# Mutating a nanobody against a Devosia plasmid stabilization protein

The starting design is a 126-residue nanobody that sits on a helical surface of its target, a plasmid stabilization protein from Devosia. All structures and binding outcomes here are computed, not measured.

Target sequence: MPLKIKRLPLARADRLDIWLHIAADNISAADRLTDRLDEIVHRLSEFPEAGPSRPELGAGIRLYPVDNFLIFYRVAGDAIEIVRILHAARDITPDLLSD

Starting nanobody: QVQLVESGGGLVQAGDSLRLSCAASGRTSSVYAMGWFRQALGKEREFVAVINWTNGSTYYTDSVKGRFTISRDNAKNTVYLQMNSLKPEDTAVYYCARMDSGRTGRPGDYDEYVYWGQGTQVTVSS

Predicted starting complex, target first:
């Protein structure tokens, strides 16, 4: 039984920013990537332990890679919370996930 | 209940500027993006600009890049469209639109926007 999906405000902003950045060059590629991000979020709601745990980034934090991006999420009650979606080459620190 | 009200349209000459405003009322906690669309007589509604409501990132259709600027005032729940160097082909009814947080669709697709204003006419004479 899949968990409820809760996209935190910064994760929603990240997803839109990913689309906006890519669409400047290729709208079809932007659509494909954001569709794939949505598909993976749905799979994580079904299999929330699929991503490795990263407690050094915050309590309960897990990550899951999609192309050049990382989905940061955690389980909170009956929901999976999508915390951030960040480029994998970015220097990831706990501060980025606490907003 | 969410309501969007556009203002600032009018009749201007080519090369002039106009500033459109869109005031939103009602629940605001779920705003994902706000955008502007336009519809010229006899044509389909087309995307103009969108702003990421959380962080202010923007995207524009090619025909308006460098001339139009979308901006927001989150405290007033208002989005603006500054239109500079207006051309006759910019003549259209301009609509403000809102995409809510539960939808992760495509910002250029008008079917992804759940709330629409009544429109404001912009007419640019040559």
């Amino acid at each position: 039984m899949p968990l409820k999906i809760k996209r935190l405000p910064l994760a929603r902003a990240d997803r839109l920013d990913i689309w906006l950045h890519i669409a400047a060059d290729n709208i079809s590629a932007a659509d494909r990537l954001t569709d794939r991000l949505d598909e993976i979020v749905h799979r994580l709601s079904e299999f929330p332990e699929a991503g490795p745990s990263r407690p050094e980034l915050g309590a309960g934090i897990r990550l899951y890679p999609v192309d050049n991006f990382l989905i940061f999420y955690r389980v909170a009650g009956d929901a999976i919370e999508i915390v951030r979606i960040l480029h994998a080459a970015r220097d990831i620190t706990p501060d980025l996930l606490s907003d | 209940q969410v309501q969007l009200v556009e203002s600032g349209g009018g009749l201007v000459q080519a090369g002039d500027s106009l500033r459109l405003s869109c005031a939103a009322s009602g629940r605001t906690s779920s705003v994902y993006a706000m955008g502007w669309f336009r519809q010229a007589l006899g044509k389909e509604r087309e995307f103009v600009a969108v702003i990421n409501w959380t962080n202010g990132s923007t995207y524009y259709t090619d025909s308006v890049k460098g001339r139009f600027t979308i901006s927001r005032d989150n405290a007033k729940n208002t989005v603006y469209l500054q239109m500079n160097s207006l051309k006759p082909e910019d003549t259209a009814v301009y609509y403000c639109a809102r995409m809510d947080s539960g939808r992760t669709g495509r910002p250029g697709d008008y079917d992804e926007y759940v709330y629409w204003g009544q429109g404001t006419q912009v007419t640019v004479s040559s």

Residues are numbered sequentially along each chain, without an antibody scheme. The binder's CDR1 rests on target Arg12 and Leu16. CDR2 hydrogen-bonds to target Asp17 and covers the stretch from Ala13 to Ala24. CDR3 packs against target Arg12, Arg15 and Trp19 and forms salt bridges with Asp31 and Asp35. This design is the first running best.

## Ser29→Gly/Tyr32→Gly

Problem: In CDR1, Ser29 has no steady contact, while Tyr32 packs on target Arg12 and Leu16. How does a mutant with glycine at both stack up against the running best?

Solution: Behind it in predicted binding, with no confident pose. Glycines remove the ring's packing and may loosen the loop.

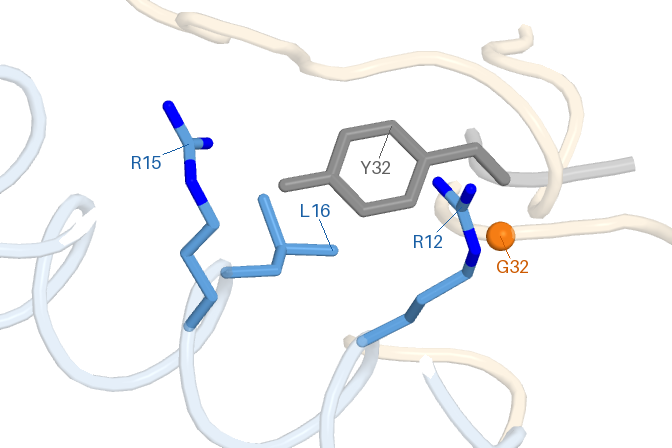
Tyr32→Gly near target Arg12, Arg15 and Leu16, with the old side chain gray, the new one orange and target residues blue. Dashes in these pictures mark polar contacts in a single prediction; the description keeps to bonds found in a majority of the models.

## Thr54→Ile/Gly105→Pro

Problem: Thr54 in CDR2 packs on target Ala13, and Gly105 in CDR3 grazes target Arg15. Would isoleucine and proline make binding worse or better?

Solution: Neither, by prediction. Ile54 reaches target Arg12 as well as Ala13, while Pro105 has no steady partner. The pose shifts, gaining packing on target Leu16, Leu20 and Ala24 but losing binder Ser57's hydrogen bond and some Tyr59 packing. These changes may cancel.

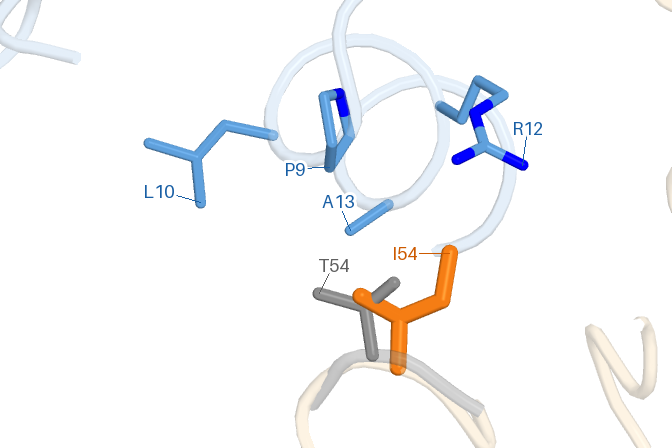
Thr54→Ile beside target Pro9, Arg12 and Ala13.

## Tyr59→Phe/Pro107→Asp

Problem: Tyr59 in CDR2 covers target Trp19, Leu20, Ala23 and Ala24, and Pro107 in CDR3 packs on Trp19. Do phenylalanine and aspartate undermine the running best?

Solution: No, the mutant is predicted to keep pace. In a shifted pose, Phe59 packs on target Asp17 and Leu20, and Asp107 makes a backbone hydrogen bond with target His42. Binder Val31 takes over Tyr32's contacts, which may help compensate.

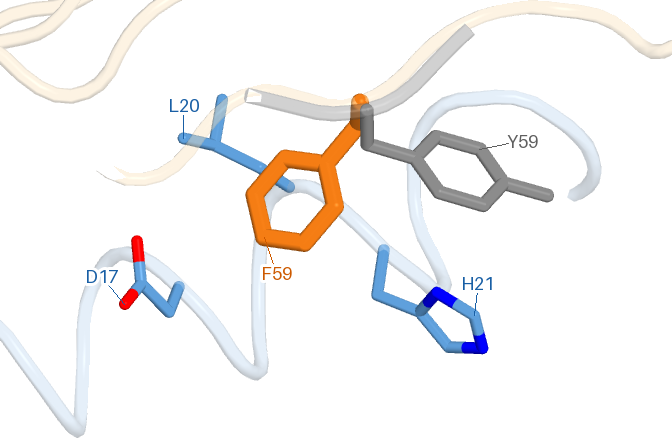
Tyr59→Phe near target Asp17, Leu20 and His21, with the old binder laid onto the new pose.

## Ala33→Asp/Thr58→Ala

Problem: Ala33 in CDR1 brushes target Leu16, and Thr58 in CDR2 brushes target Leu20. How does the mutant with aspartate and alanine compare?

Solution: It falls far behind in predicted binding and finds no reliable pose. A charge beside a leucine could be costly to bury, though Ala58 may contribute.

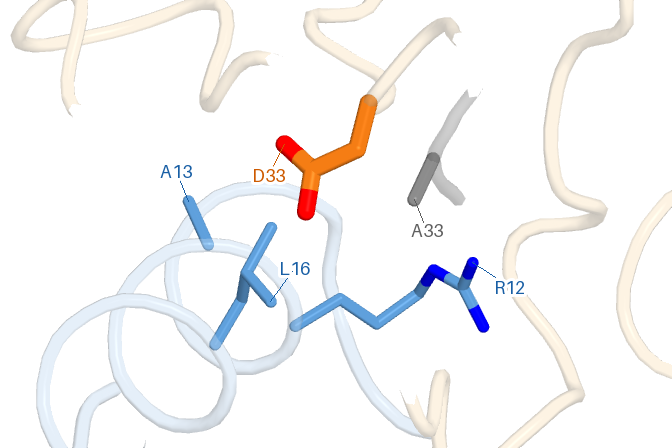
Ala33→Asp near target Arg12, Ala13 and Leu16.

## Ala33→Thr/Arg106→Asn

Problem: Ala33 lies at the edge of target Leu16, and Arg106 in CDR3 forms salt bridges with target Asp31 and Asp35. Would threonine and asparagine make binding worse or better?

Solution: Worse, by prediction, and the placement is uncertain. Asparagine is short and neutral, so lost charge pairing is a likely cause. Position 33 may also have little room.

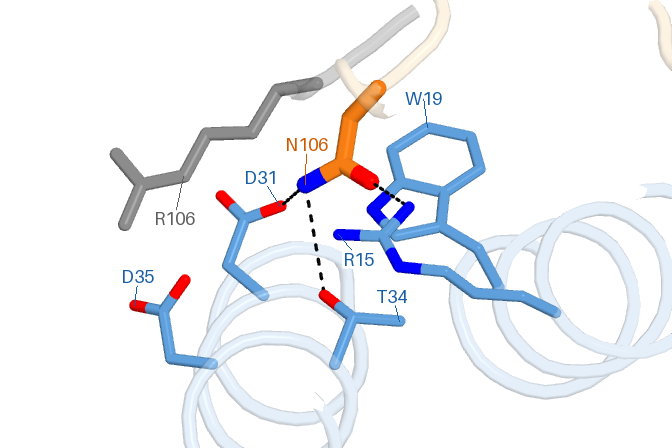
Arg106→Asn near target Trp19, Asp31 and Asp35.

## Tyr32→Trp/Arg106→Thr

Problem: Tyr32 rests on target Arg12 and Leu16, while Arg106 pairs with target Asp31 and Asp35. Do tryptophan and threonine undermine the running best?

Solution: Yes, predicted binding drops sharply and no convincing pose emerges. Threonine cannot form salt bridges, and the larger ring may crowd the helix.

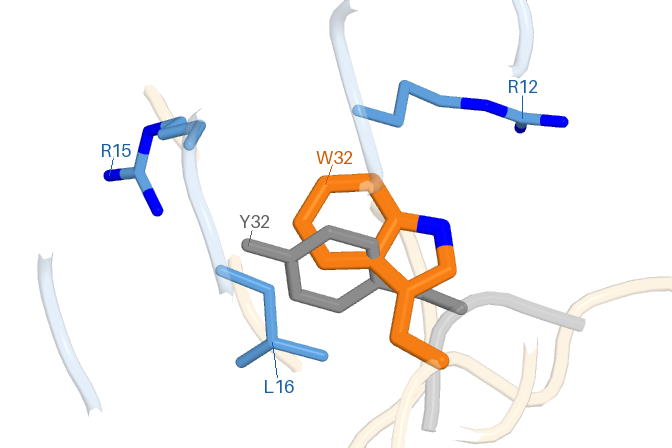
Tyr32→Trp beside target Arg12, Arg15 and Leu16.

## Asn52→Val/Arg106→Tyr

Problem: Asn52 in CDR2 hydrogen-bonds to the backbone of target Ala13 and packs on Ala13 and Leu16. Arg106 meets target Asp31 and Asp35. How does a mutant with valine and tyrosine stack up?

Solution: Far behind, in the prediction, with no dependable pose. Valine's side chain cannot hydrogen-bond. Every replacement of Arg106 accompanies a loss, suggesting its charge matters, although none is tested alone.

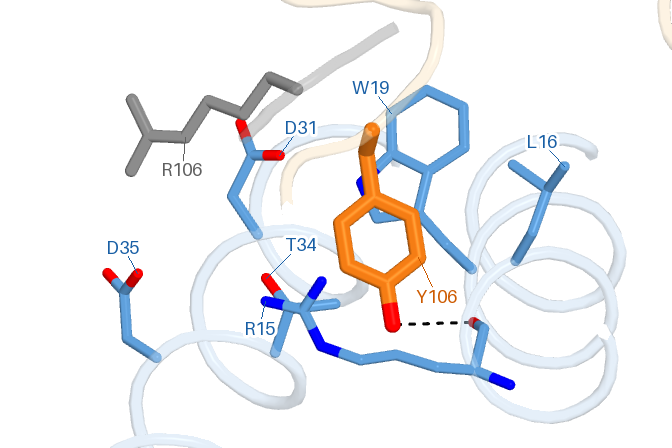
Arg106→Tyr near target Trp19, Asp31 and Asp35.

## Gly108→Thr/Tyr110→Glu

Problem: Neither Gly108 nor Tyr110 in CDR3 touches the target steadily. Would threonine and glutamate make binding worse or better?

Solution: Neither, as modelled. Thr108 just reaches target Trp19, and Glu110 has no steady partner. Binder Arg106 replaces Tyr59 on Trp19 and loses its bridge to target Asp35, apparently an even trade.

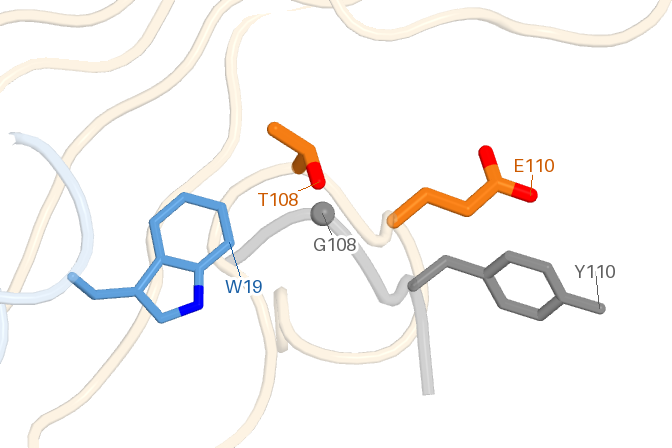
Gly108→Thr/Tyr110→Glu with target Trp19.

## Asn52→Lys/Pro107→Phe

Problem: Asn52 holds the backbone of target Ala13, and Pro107 lies against target Trp19. Do lysine and phenylalanine undermine the running best?

Solution: Yes, the predicted loss is large and the pose is unresolved. Both side chains may be too big here, and lysine, like valine, probably cannot reproduce asparagine's close hydrogen bond.

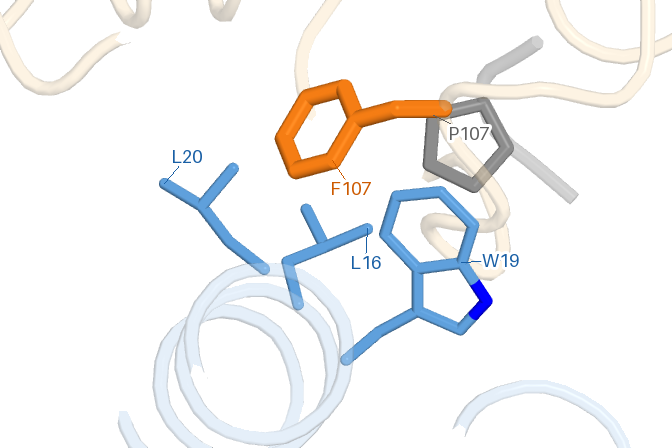
Pro107→Phe near target Leu16, Trp19 and Leu20.

## Ser101→Thr/Thr104→Val

Problem: In CDR3, Ser101 packs on target Arg12, while Thr104 packs on target Arg15 and makes a backbone hydrogen bond with it. How does the mutant with threonine and valine compare?

Solution: It is predicted to trail badly, with no trustworthy pose. The contacts do not explain so large an effect, though branching at 101 or losing polarity at 104 could matter.

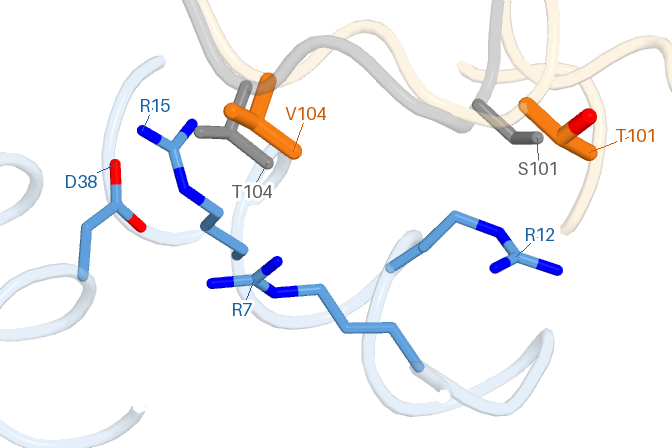
Ser101→Thr/Thr104→Val near target Arg7, Arg12, Arg15 and Asp38.

## Thr54→Asn/Ser57→Gly

Problem: In CDR2, Thr54 packs on target Ala13 and Ser57 hydrogen-bonds to target Asp17. Would asparagine and glycine make binding worse or better?

Solution: Much worse, by prediction, and the binder is not confidently placed. Glycine has no hydroxyl to offer Asp17, and asparagine may suit the nonpolar Ala13 poorly.

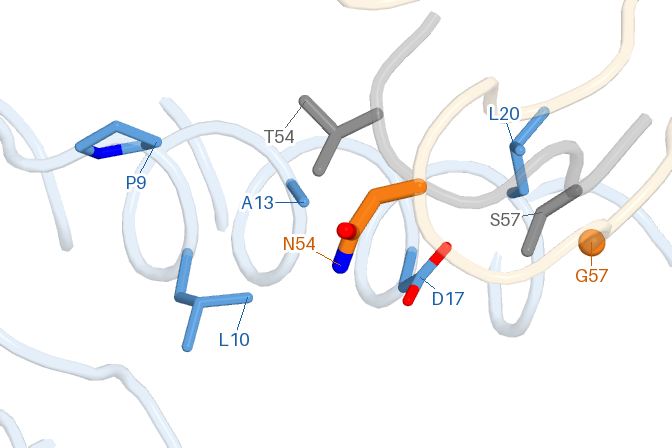
Thr54→Asn/Ser57→Gly near target Pro9, Ala13 and Asp17.

## Gly105→Pro/Gly108→Ile

Problem: In CDR3, Gly105 grazes target Arg15 and Gly108 has no steady contact. Do proline and isoleucine undermine the running best?

Solution: No, the mutant builds on it in predicted binding and becomes the running best. Ile108 packs on target Trp19, while Pro105 still only grazes Arg15. Added hydrophobic contact, perhaps with a stiffer loop, seems to outweigh the loss of binder Arg106's bridge to target Asp35.

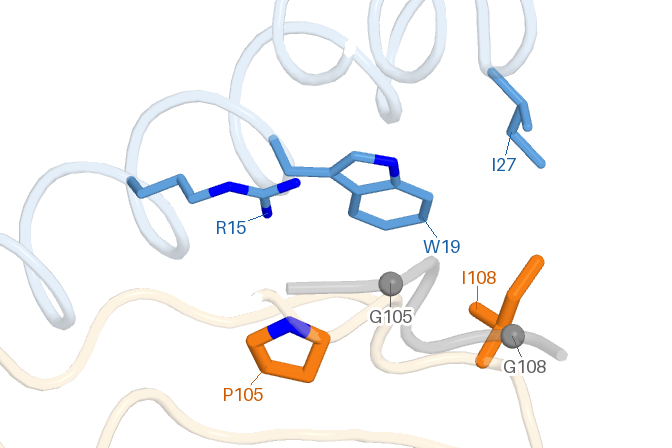
Gly105→Pro/Gly108→Ile near target Arg15, Trp19 and Ile27.

## Tyr32→Met/Gly102→Asp

Problem: Tyr32 packs on target Arg12 and Leu16, and Gly102 in CDR3 skims Arg12. How does a mutant with methionine and aspartate stack up against the running best?

Solution: Roughly level in predicted binding. Met32 keeps the same partners, suggesting that a ring is unnecessary. Asp102 makes no steady contact despite the nearby positive charge.

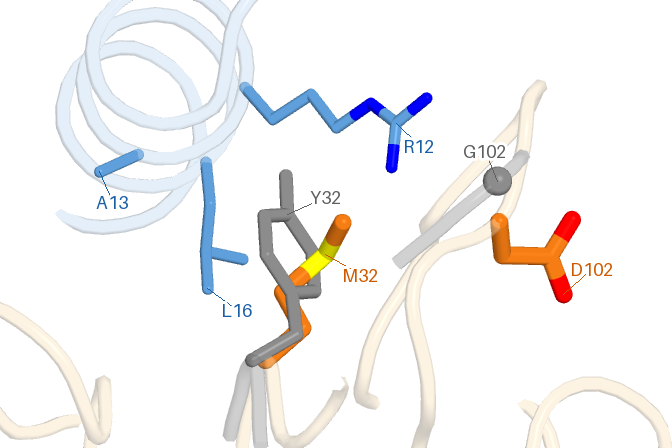
Tyr32→Met/Gly102→Asp near target Arg12, Ala13 and Leu16.

## Val50→Leu/Thr104→Gln

Problem: Val50 in CDR2 brushes target Leu20, and Thr104 now packs on target Arg7 and Arg15. Would leucine and glutamine make binding worse or better?

Solution: Neither, according to the prediction. Leu50 packs on Leu20, and Gln104 keeps its partners while hydrogen-bonding to Arg15. CDR2 gains hydrogen bonds too, but loses packing on target Ala24. The contacts leave the lack of improvement unexplained.

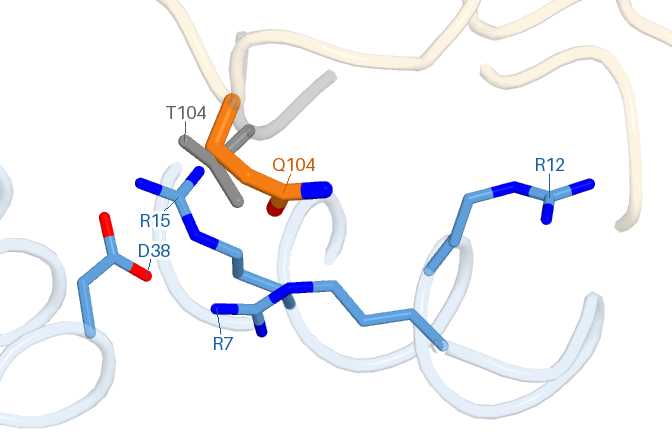
Thr104→Gln near target Arg7, Arg15 and Asp38.

## Tyr32→Asn/Thr104→Arg

Problem: Tyr32 lies on target Arg12 and Leu16, and Thr104 on target Arg7 and Arg15. Do asparagine and arginine undermine the running best?

Solution: No, predicted binding improves greatly, and this becomes the running best. Arg104 forms a salt bridge with target Asp35, while Asn32 touches the helix only lightly. Binder Arg103 and Pro105 engage target Arg15, and binder Met99 packs on Leu16. The new charge pair is a plausible cause, but the two mutations share the credit.

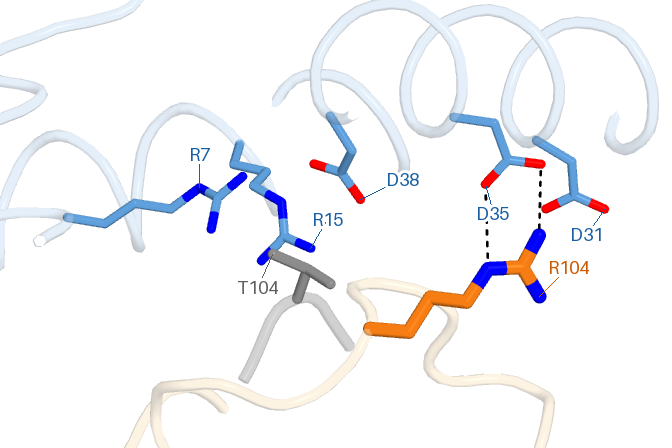
Thr104→Arg near target Arg15, Asp31 and Asp35.

## Thr54→Ile/Tyr110→Glu

Problem: Thr54 packs on target Ala13, and Tyr110 has no steady contact. How does the mutant with isoleucine and glutamate compare?

Solution: It is predicted to come out ahead and becomes the running best. Ile54 spreads over target Pro9, Arg12 and Ala13, while Glu110 remains without a partner. Binder Asn32 now hydrogen-bonds to Arg12, though Met99 leaves target Leu16. Wider nonpolar packing probably helps. Both mutations appeared earlier in level mutants, so context seems to matter.

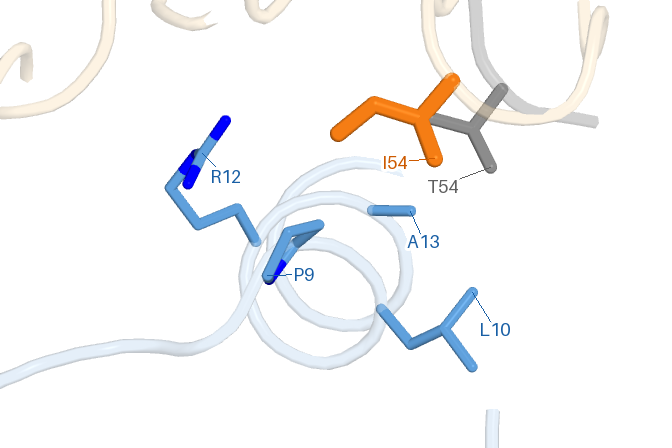
Thr54→Ile against target Pro9, Arg12 and Ala13.

## Ser57→Asp/Arg104→Gln

Problem: Ser57 hydrogen-bonds to target Asp17, and Arg104 pairs with target Asp35. Would aspartate and glutamine make binding worse or better?

Solution: Far worse, as computed. Asp57 presses a negative charge against Asp17, and Gln104 merely skims target Arg15 and Asp38. Hydrogen bonds from binder Ser29, Tyr59 and Arg103 also disappear. Repulsion and the missing salt bridge probably both contribute.

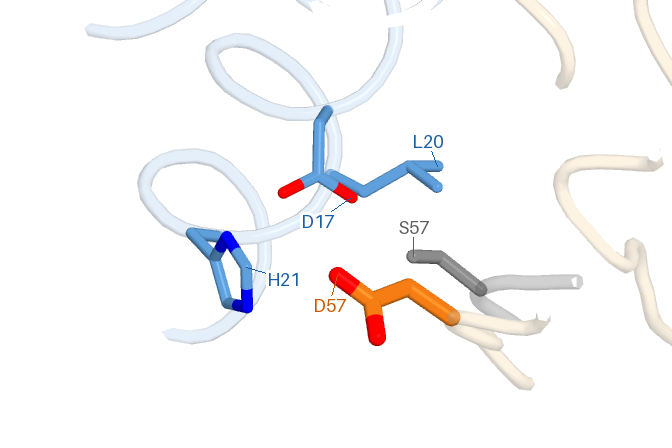
Ser57→Asp beside target Asp17, Leu20 and His21.

## Ser29→Ala/Val114→Asn

Problem: Ser29 now makes a backbone hydrogen bond with target Arg12, while Val114 in CDR3 has no steady contact. Do alanine and asparagine undermine the running best?

Solution: No, predicted binding keeps pace. Ala29 only brushes Arg12, and Asn114 gains no partner, so the lost bond appears to be minor.

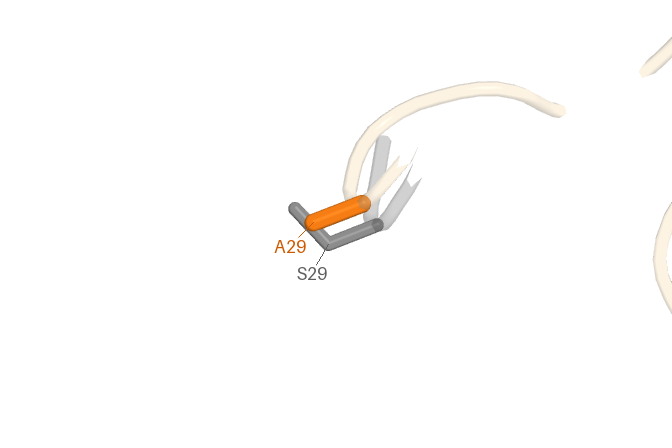
Ser29→Ala, with no target residue close enough to be drawn.

## Ser101→Arg/Pro105→Gly

Problem: Ser101 packs on target Arg12, and Pro105 now packs on target Arg15, Leu16 and Thr34. How does a mutant with arginine and glycine stack up?

Solution: Far behind in predicted binding. Arg101 crowds the like-charged Arg12, Gly105 has no steady contact, and binder Arg104 ends up near target Arg7. Binder Tyr59 also loses contacts. Repulsion and a looser loop are both likely causes.

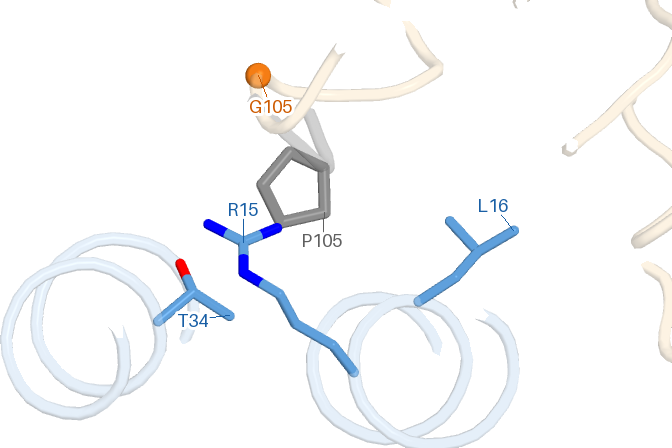
Pro105→Gly near target Arg15, Leu16 and Thr34.

## The final design

The overall best carries Tyr32→Asn/Thr54→Ile/Thr104→Arg/Gly105→Pro/Gly108→Ile/Tyr110→Glu. It is predicted to bind far better than the start, with a confidently modelled interface.

Final nanobody: QVQLVESGGGLVQAGDSLRLSCAASGRTSSVNAMGWFRQALGKEREFVAVINWINGSTYYTDSVKGRFTISRDNAKNTVYLQMNSLKPEDTAVYYCARMDSGRRPRPIDEDEYVYWGQGTQVTVSS

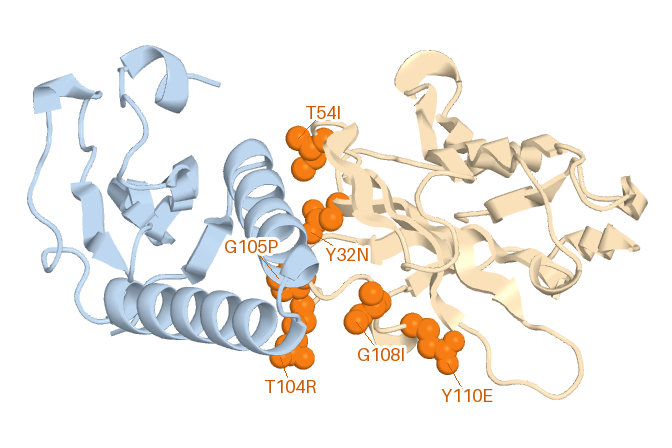
The whole final complex, with the target pale blue, the binder pale orange and side chains that differ from the start as orange spheres.

## What this target wants from a binder

The predictions favor neutral hydrogen-bond donors around target Asp17, supplied by binder Asn52, Asn55 and Ser57. They favor positive charge at target Asp31 and Asp35, met by binder Arg106 and Arg104 respectively.

Nonpolar packing carries much of the rest. Binder Tyr59, Pro107 and Ile108 surround target Trp19, with Ile108 also reaching Ile27. Binder Pro105 covers target Arg15, Leu16 and Thr34, and binder Ile54 covers target Pro9 and Ala13. Beside target Arg12, the favored binder residues are compact and polar, namely Asn32 and Ser101.

The predictions argue against negative charge facing target Asp17, positive charge facing target Arg12, and replacing binder Asn52, Ala33 or either salt-bridging arginine. Since every mutant changes two residues, these preferences are inferences from pairs.